# Side-chain replacements in an antibody Fv against an ArsR/SmtB family transcription factor

The starting design is an antibody Fv directed at an ArsR/SmtB family transcription factor from the Rhizobium/Agrobacterium group. Its heavy chain rests mainly on target helices, while its light chain covers neighbouring loops and strands. All structures and binding effects described here are computed, and none is measured.

Target: MRDFTFHPKNASALLNLLAHPARLRVLELVSETEWDVNSLATAVGLKQSALSQHLKKLRDAELVETRRDRQTVLYFCRQEAVGKILKTLRALAHLQGEKRFRRD

Starting design: VH: QITLKESGPTLVKPTQTLTLTCTFSGFSVDDDGISGSWIRQPPGKALEWLASISYFDYERNNPSLKSRLTVTKDTSKNQVVLTMTNMDPVDTATYYCARQDRRNKSKPRLDIWGQGTLVTVSS VL: DIQMTQSPSSLSTSVGDRVTITCRASQDIGSFLAWYQQKPGKAPKLLIYAASNLQSGVASRFSGSGSGTDFTFTISSLQPEDVATYFCQQSKNGLWTFGQGTKLEIK

Binder residues carry H: or L: for the heavy or light chain, and target residues have no prefix. Numbering is sequential along each chain.

In CDR-H2, H:F56 lies against E28, S31, E32, G83 and L86. Salt bridges join H:D30 to K87, H:R60 to E32 and L:D28 to R70. Each design below is made from, and compared with, the best so far, called the incumbent.

## H:D57P + L:D28G

H:D57 in CDR-H2 rests against K87, and L:D28 in CDR-L1 pairs with R70. The variant replacing both is predicted to be a far weaker binder and is dropped. It cannot be placed reliably on the target. A lost salt bridge or altered loop shapes could be responsible.

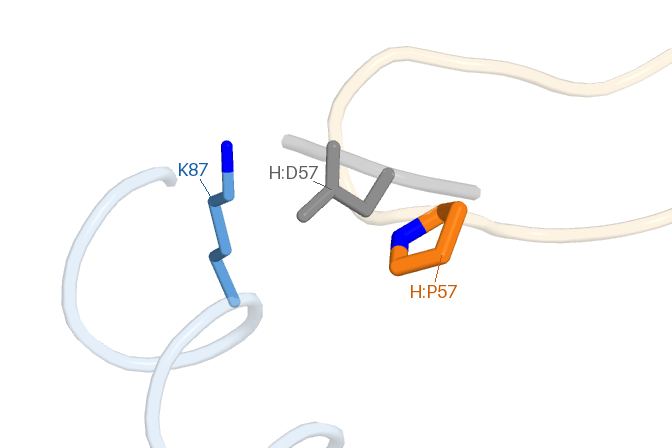
H:D57P beside K87, with the old side chain in gray, the new one in orange and the target in blue. Each close-up shows one of several predicted models, with close polar atoms joined by dashes; the text follows the consensus of the predictions, so the two can differ.

## L:G30Y

L:G30 in CDR-L1 only grazes D69. According to the structural model, tyrosine increases binding, and this design becomes the incumbent. The ring lies against D36, D69, T72 and L74, with a hydrogen bond to D36. Covering this surface probably outweighs the lost packing between L:S67 and R70.

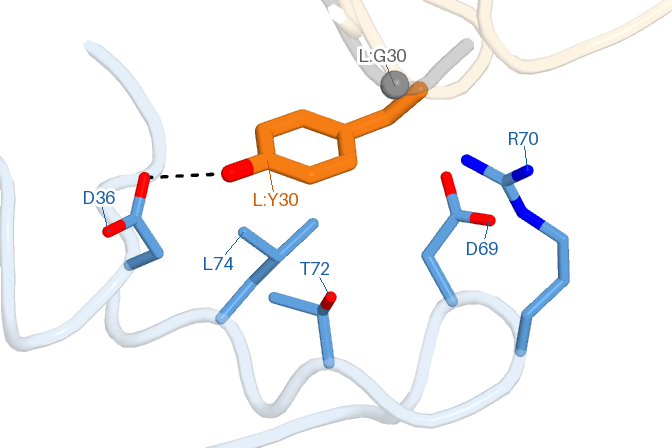
L:G30Y with D36, D69, R70, T72 and L74.

## H:D32Y

H:D32 in CDR-H1 sits near the similarly charged E80. With tyrosine here, the binder is expected to gain affinity, and the replacement is kept. H:Y32 leans on E80 and hydrogen-bonds to the R78 backbone, probably exchanging repulsion for useful contact.

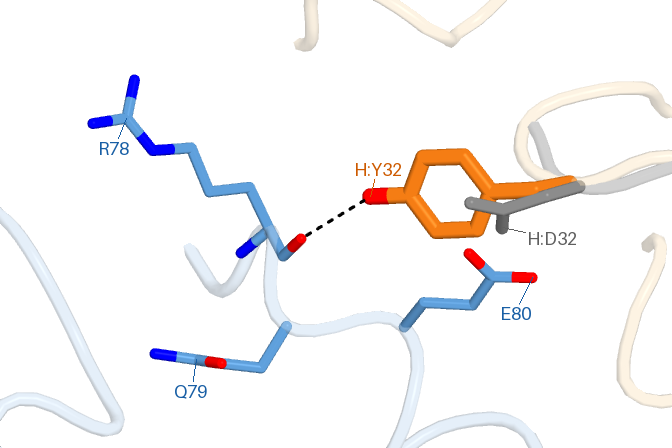
H:D32Y with R78, Q79 and E80.

## H:D57F

Phenylalanine replaces H:D57, which contacts K87. The modelled grip loosens, so aspartate stays. The ring reaches K87 and R90, but H:Y32 loses its hydrogen bond and H:F56 leaves G83. An acid may suit these basic neighbours better.

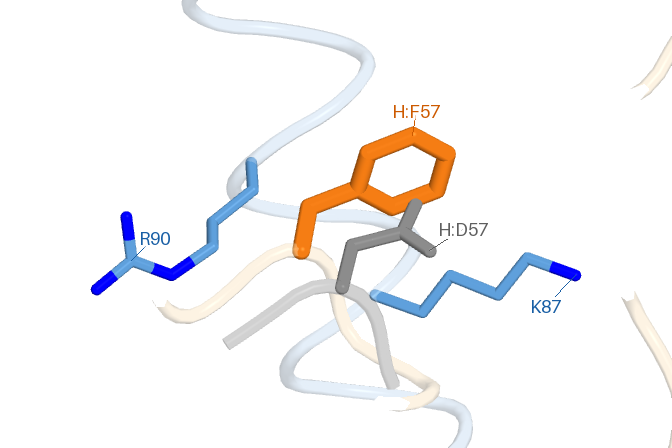
H:D57F with K87 and R90.

## H:F56Y + L:Y30G

In the incumbent, H:F56 meets S31, E32, G83 and L86, while L:Y30 covers the patch around D36. The double variant is predicted to bind neither more strongly nor more weakly and is not adopted. H:Y56 adds hydrogen bonds to R90 and the E28 and E32 backbones, whereas L:G30 gives up almost all contact. A gain and a loss may cancel.

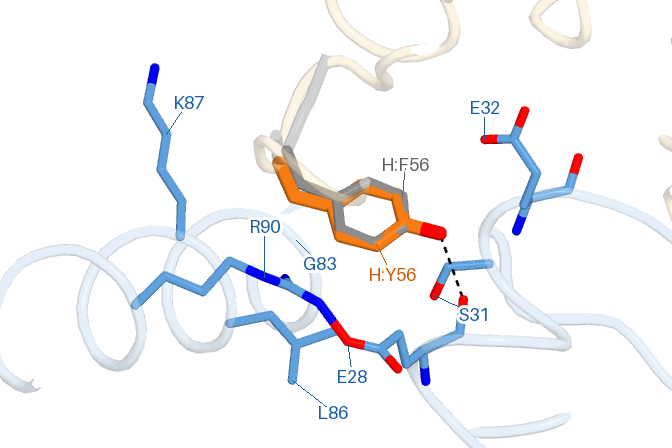
H:F56Y with E28, S31, E32, G83, L86, K87 and R90.

## H:Y58A

H:Y58 in CDR-H2 lies along E28, E32 and R90. In the model, alanine leaves binding essentially unaffected, and the incumbent stands. H:A58 hardly reaches E28 and R90, suggesting that the ring contributes little overall despite its contacts.

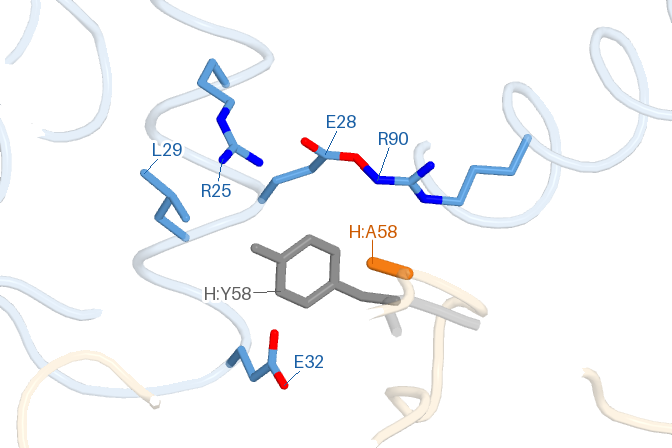
H:Y58A with R25, E28, L29, E32 and R90.

## H:Y58Q + L:Y30R

H:Y58 contacts E28, E32 and R90, and L:Y30 spans D36, D69, T72 and L74. After both replacements, the binder shows a predicted loss of affinity and is set aside. H:Q58 retains R90, while L:R30 forms a salt bridge with D36 and retains L74. Since H:Y58 tolerates alanine, reduced light-chain packing is the likelier cause, though it is not isolated.

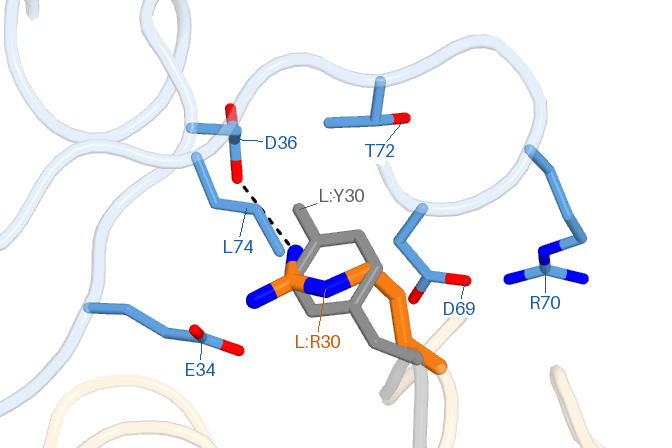
L:Y30R with E34, D36, D69, R70, T72 and L74.

## H:Y55W

Tryptophan replaces H:Y55, a CDR-H2 residue that only brushes S31 and K87. The computed grip tightens, and this design becomes the incumbent. The larger ring settles on E80 and G83, probably using the helix surface that a glycine leaves exposed.

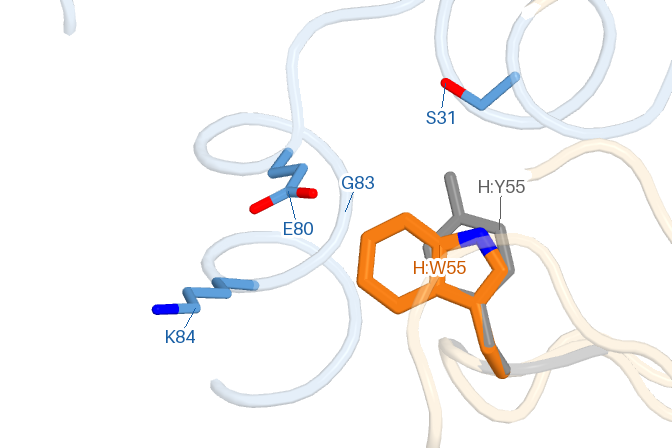
H:Y55W with S31, E80, G83 and K84.

## H:Y58A + H:K105L

H:Y58 now hydrogen-bonds to R25 besides contacting E28, E32 and R90, and H:K105 in CDR-H3 scarcely reaches R78. The variant is predicted to bind about as well as the incumbent, which is retained. Alanine again sheds most contact, while leucine meets E34 and F76. The added hydrophobic contact appears to bring little net benefit.

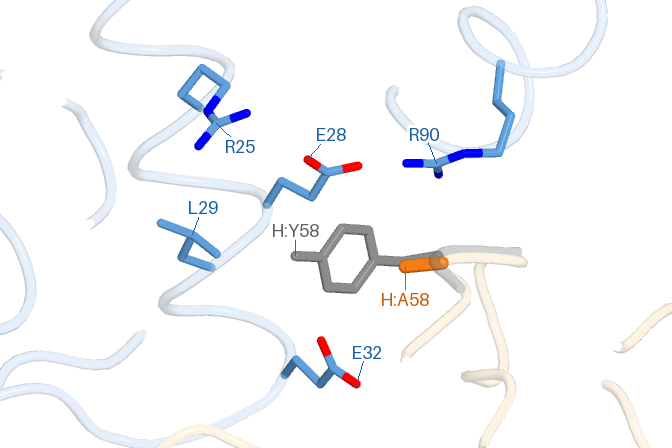
H:Y58A near R25, E28, L29, E32 and R90.

## H:Y58W

H:Y58 again starts among R25, E28, E32 and R90. According to the model, tryptophan sharply decreases binding, and it is discarded. The indole adds contact with L29 but lacks the R25 hydrogen bond. Alanine lacks that bond too, so poorly accommodated bulk is a more plausible cause, although the contacts do not establish it.

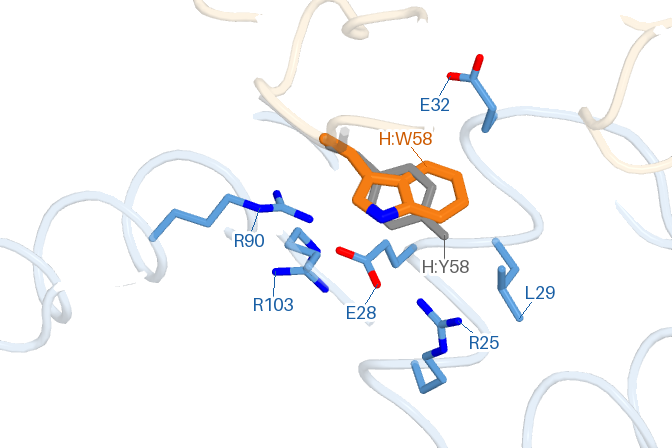
H:Y58W with R25, E28, L29, E32, R90 and R103.

## H:Y32R + L:N93Y

H:Y32 rests on E80, and L:N93 in CDR-L3 on W35. With both replaced, the binder is expected to lose affinity, so neither replacement is kept. H:R32 forms a salt bridge with E80 and L:Y93 hydrogen-bonds to D36 and S39, but L:S31 loses its bonds to D69. The new polar contacts may not repay the cost of displacing water; neither replacement can be singled out.

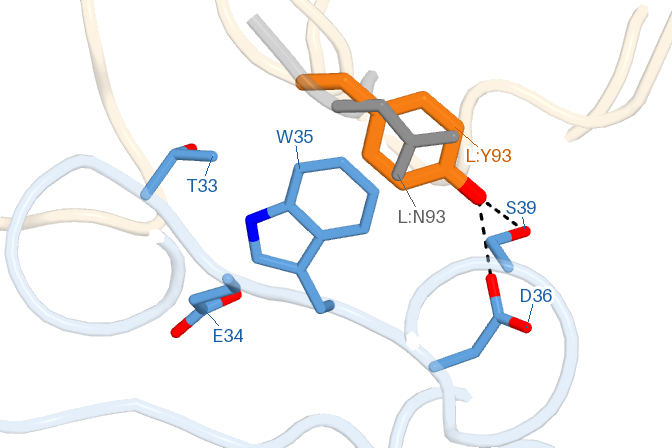
L:N93Y with T33, E34, W35, D36 and S39.

## H:W55K

Lysine replaces H:W55, which covers E80 and G83. The predicted grip loosens greatly, and tryptophan stays. No reliable bound arrangement emerges. The site probably needs a broad ring more than a charge complementary to E80.

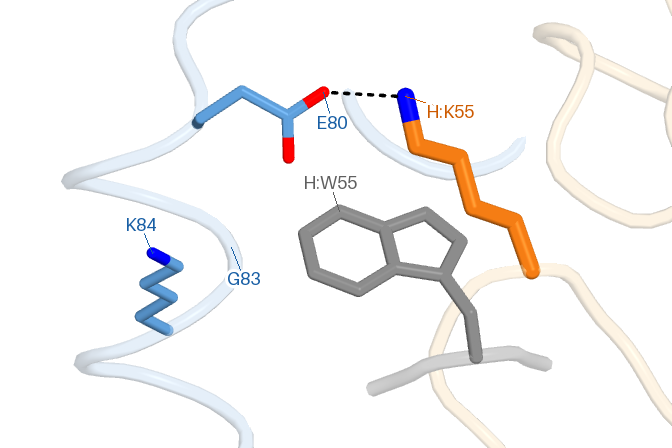
H:W55K with E80, G83 and K84.

## H:S54Y

H:S54 in CDR-H2 makes marginal contact with E32. The tyrosine variant is predicted to be the weaker binder and is dropped. Its ring rests against E32 with no contact lost elsewhere, so the contacts leave the decline unexplained.

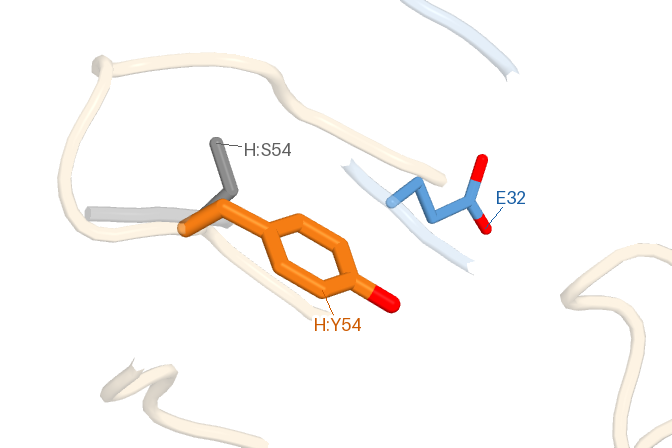
H:S54Y with E32.

## L:Y30P

L:Y30 hydrogen-bonds to D36 and also covers D69, T72 and L74. In the model, proline leaves binding about the same, and tyrosine is retained. L:P30 still contacts D69 and T72, while L:K92 gains a salt bridge with D36 that may offset the missing hydrogen bond.

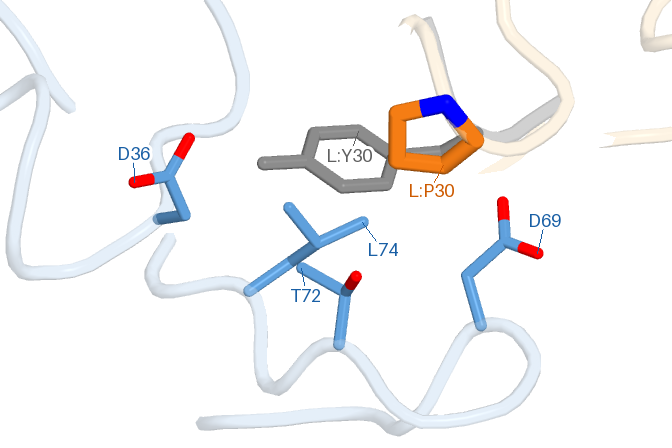
L:Y30P with D36, D69, T72 and L74.

## H:R102N + L:S31K

H:R102 in CDR-H3 hydrogen-bonds to the S31 and E32 backbones, and L:S31 in CDR-L1 to D69. After both replacements, the binder shows a predicted gain in affinity, and the pair is kept. Neither new residue makes much contact, but H:K105 now lies against S31 and E32, and H:Y58 reaches L29. The benefit may come from neighbours resettling and cannot be assigned to either replacement.

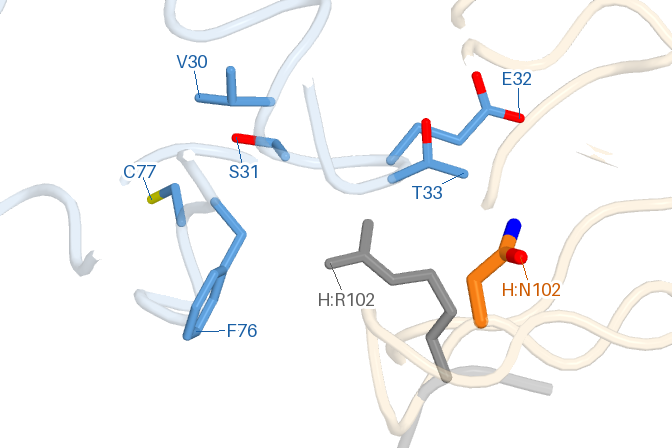
H:R102N with V30, S31, E32, T33, F76 and C77.

## L:G30Y + H:D32Y + H:Y55W + H:R102N + L:S31K

The best design overall carries these five replacements. It is predicted to bind far better than the starting design, and its interface is modelled with confidence.

Final design: VH: QITLKESGPTLVKPTQTLTLTCTFSGFSVDDYGISGSWIRQPPGKALEWLASISWFDYERNNPSLKSRLTVTKDTSKNQVVLTMTNMDPVDTATYYCARQDNRNKSKPRLDIWGQGTLVTVSS VL: DIQMTQSPSSLSTSVGDRVTITCRASQDIYKFLAWYQQKPGKAPKLLIYAASNLQSGVASRFSGSGSGTDFTFTISSLQPEDVATYFCQQSKNGLWTFGQGTKLEIK

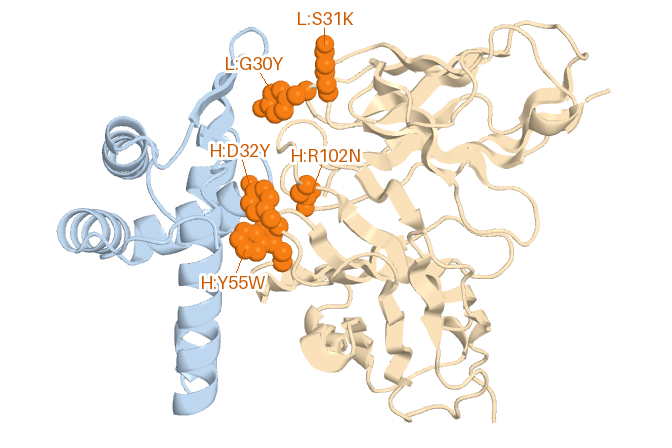
The final complex, with the target in pale blue, the binder in pale orange and side chains that differ from the start as orange spheres.

## What the target wants from a binder

The predictions favor aromatic side chains against the target helices: tyrosine at H:32 beside E80, tryptophan at H:55 over E80, G83 and K84, and the retained H:F56 between S31 and L86. At L:30 they favor a residue that covers D69 and T72, with tyrosine and proline performing similarly. Complementary charges surround these contacts in the final model, pairing H:D30 with K87, H:R60 with E32, L:D28 with R70 and L:K92 with D36. H:N102 and L:K31 are supported only as a pair.

The predictions disfavor aspartate at H:32, lysine at H:55 and the combination H:D57P + L:D28G. Larger rings help only at particular sites, and tyrosine at H:54, phenylalanine at H:57 and especially tryptophan at H:58 all weaken modelled binding. A new salt bridge is likewise no assurance of a predicted gain, as both designs that exchange a contacting tyrosine for arginine fare worse.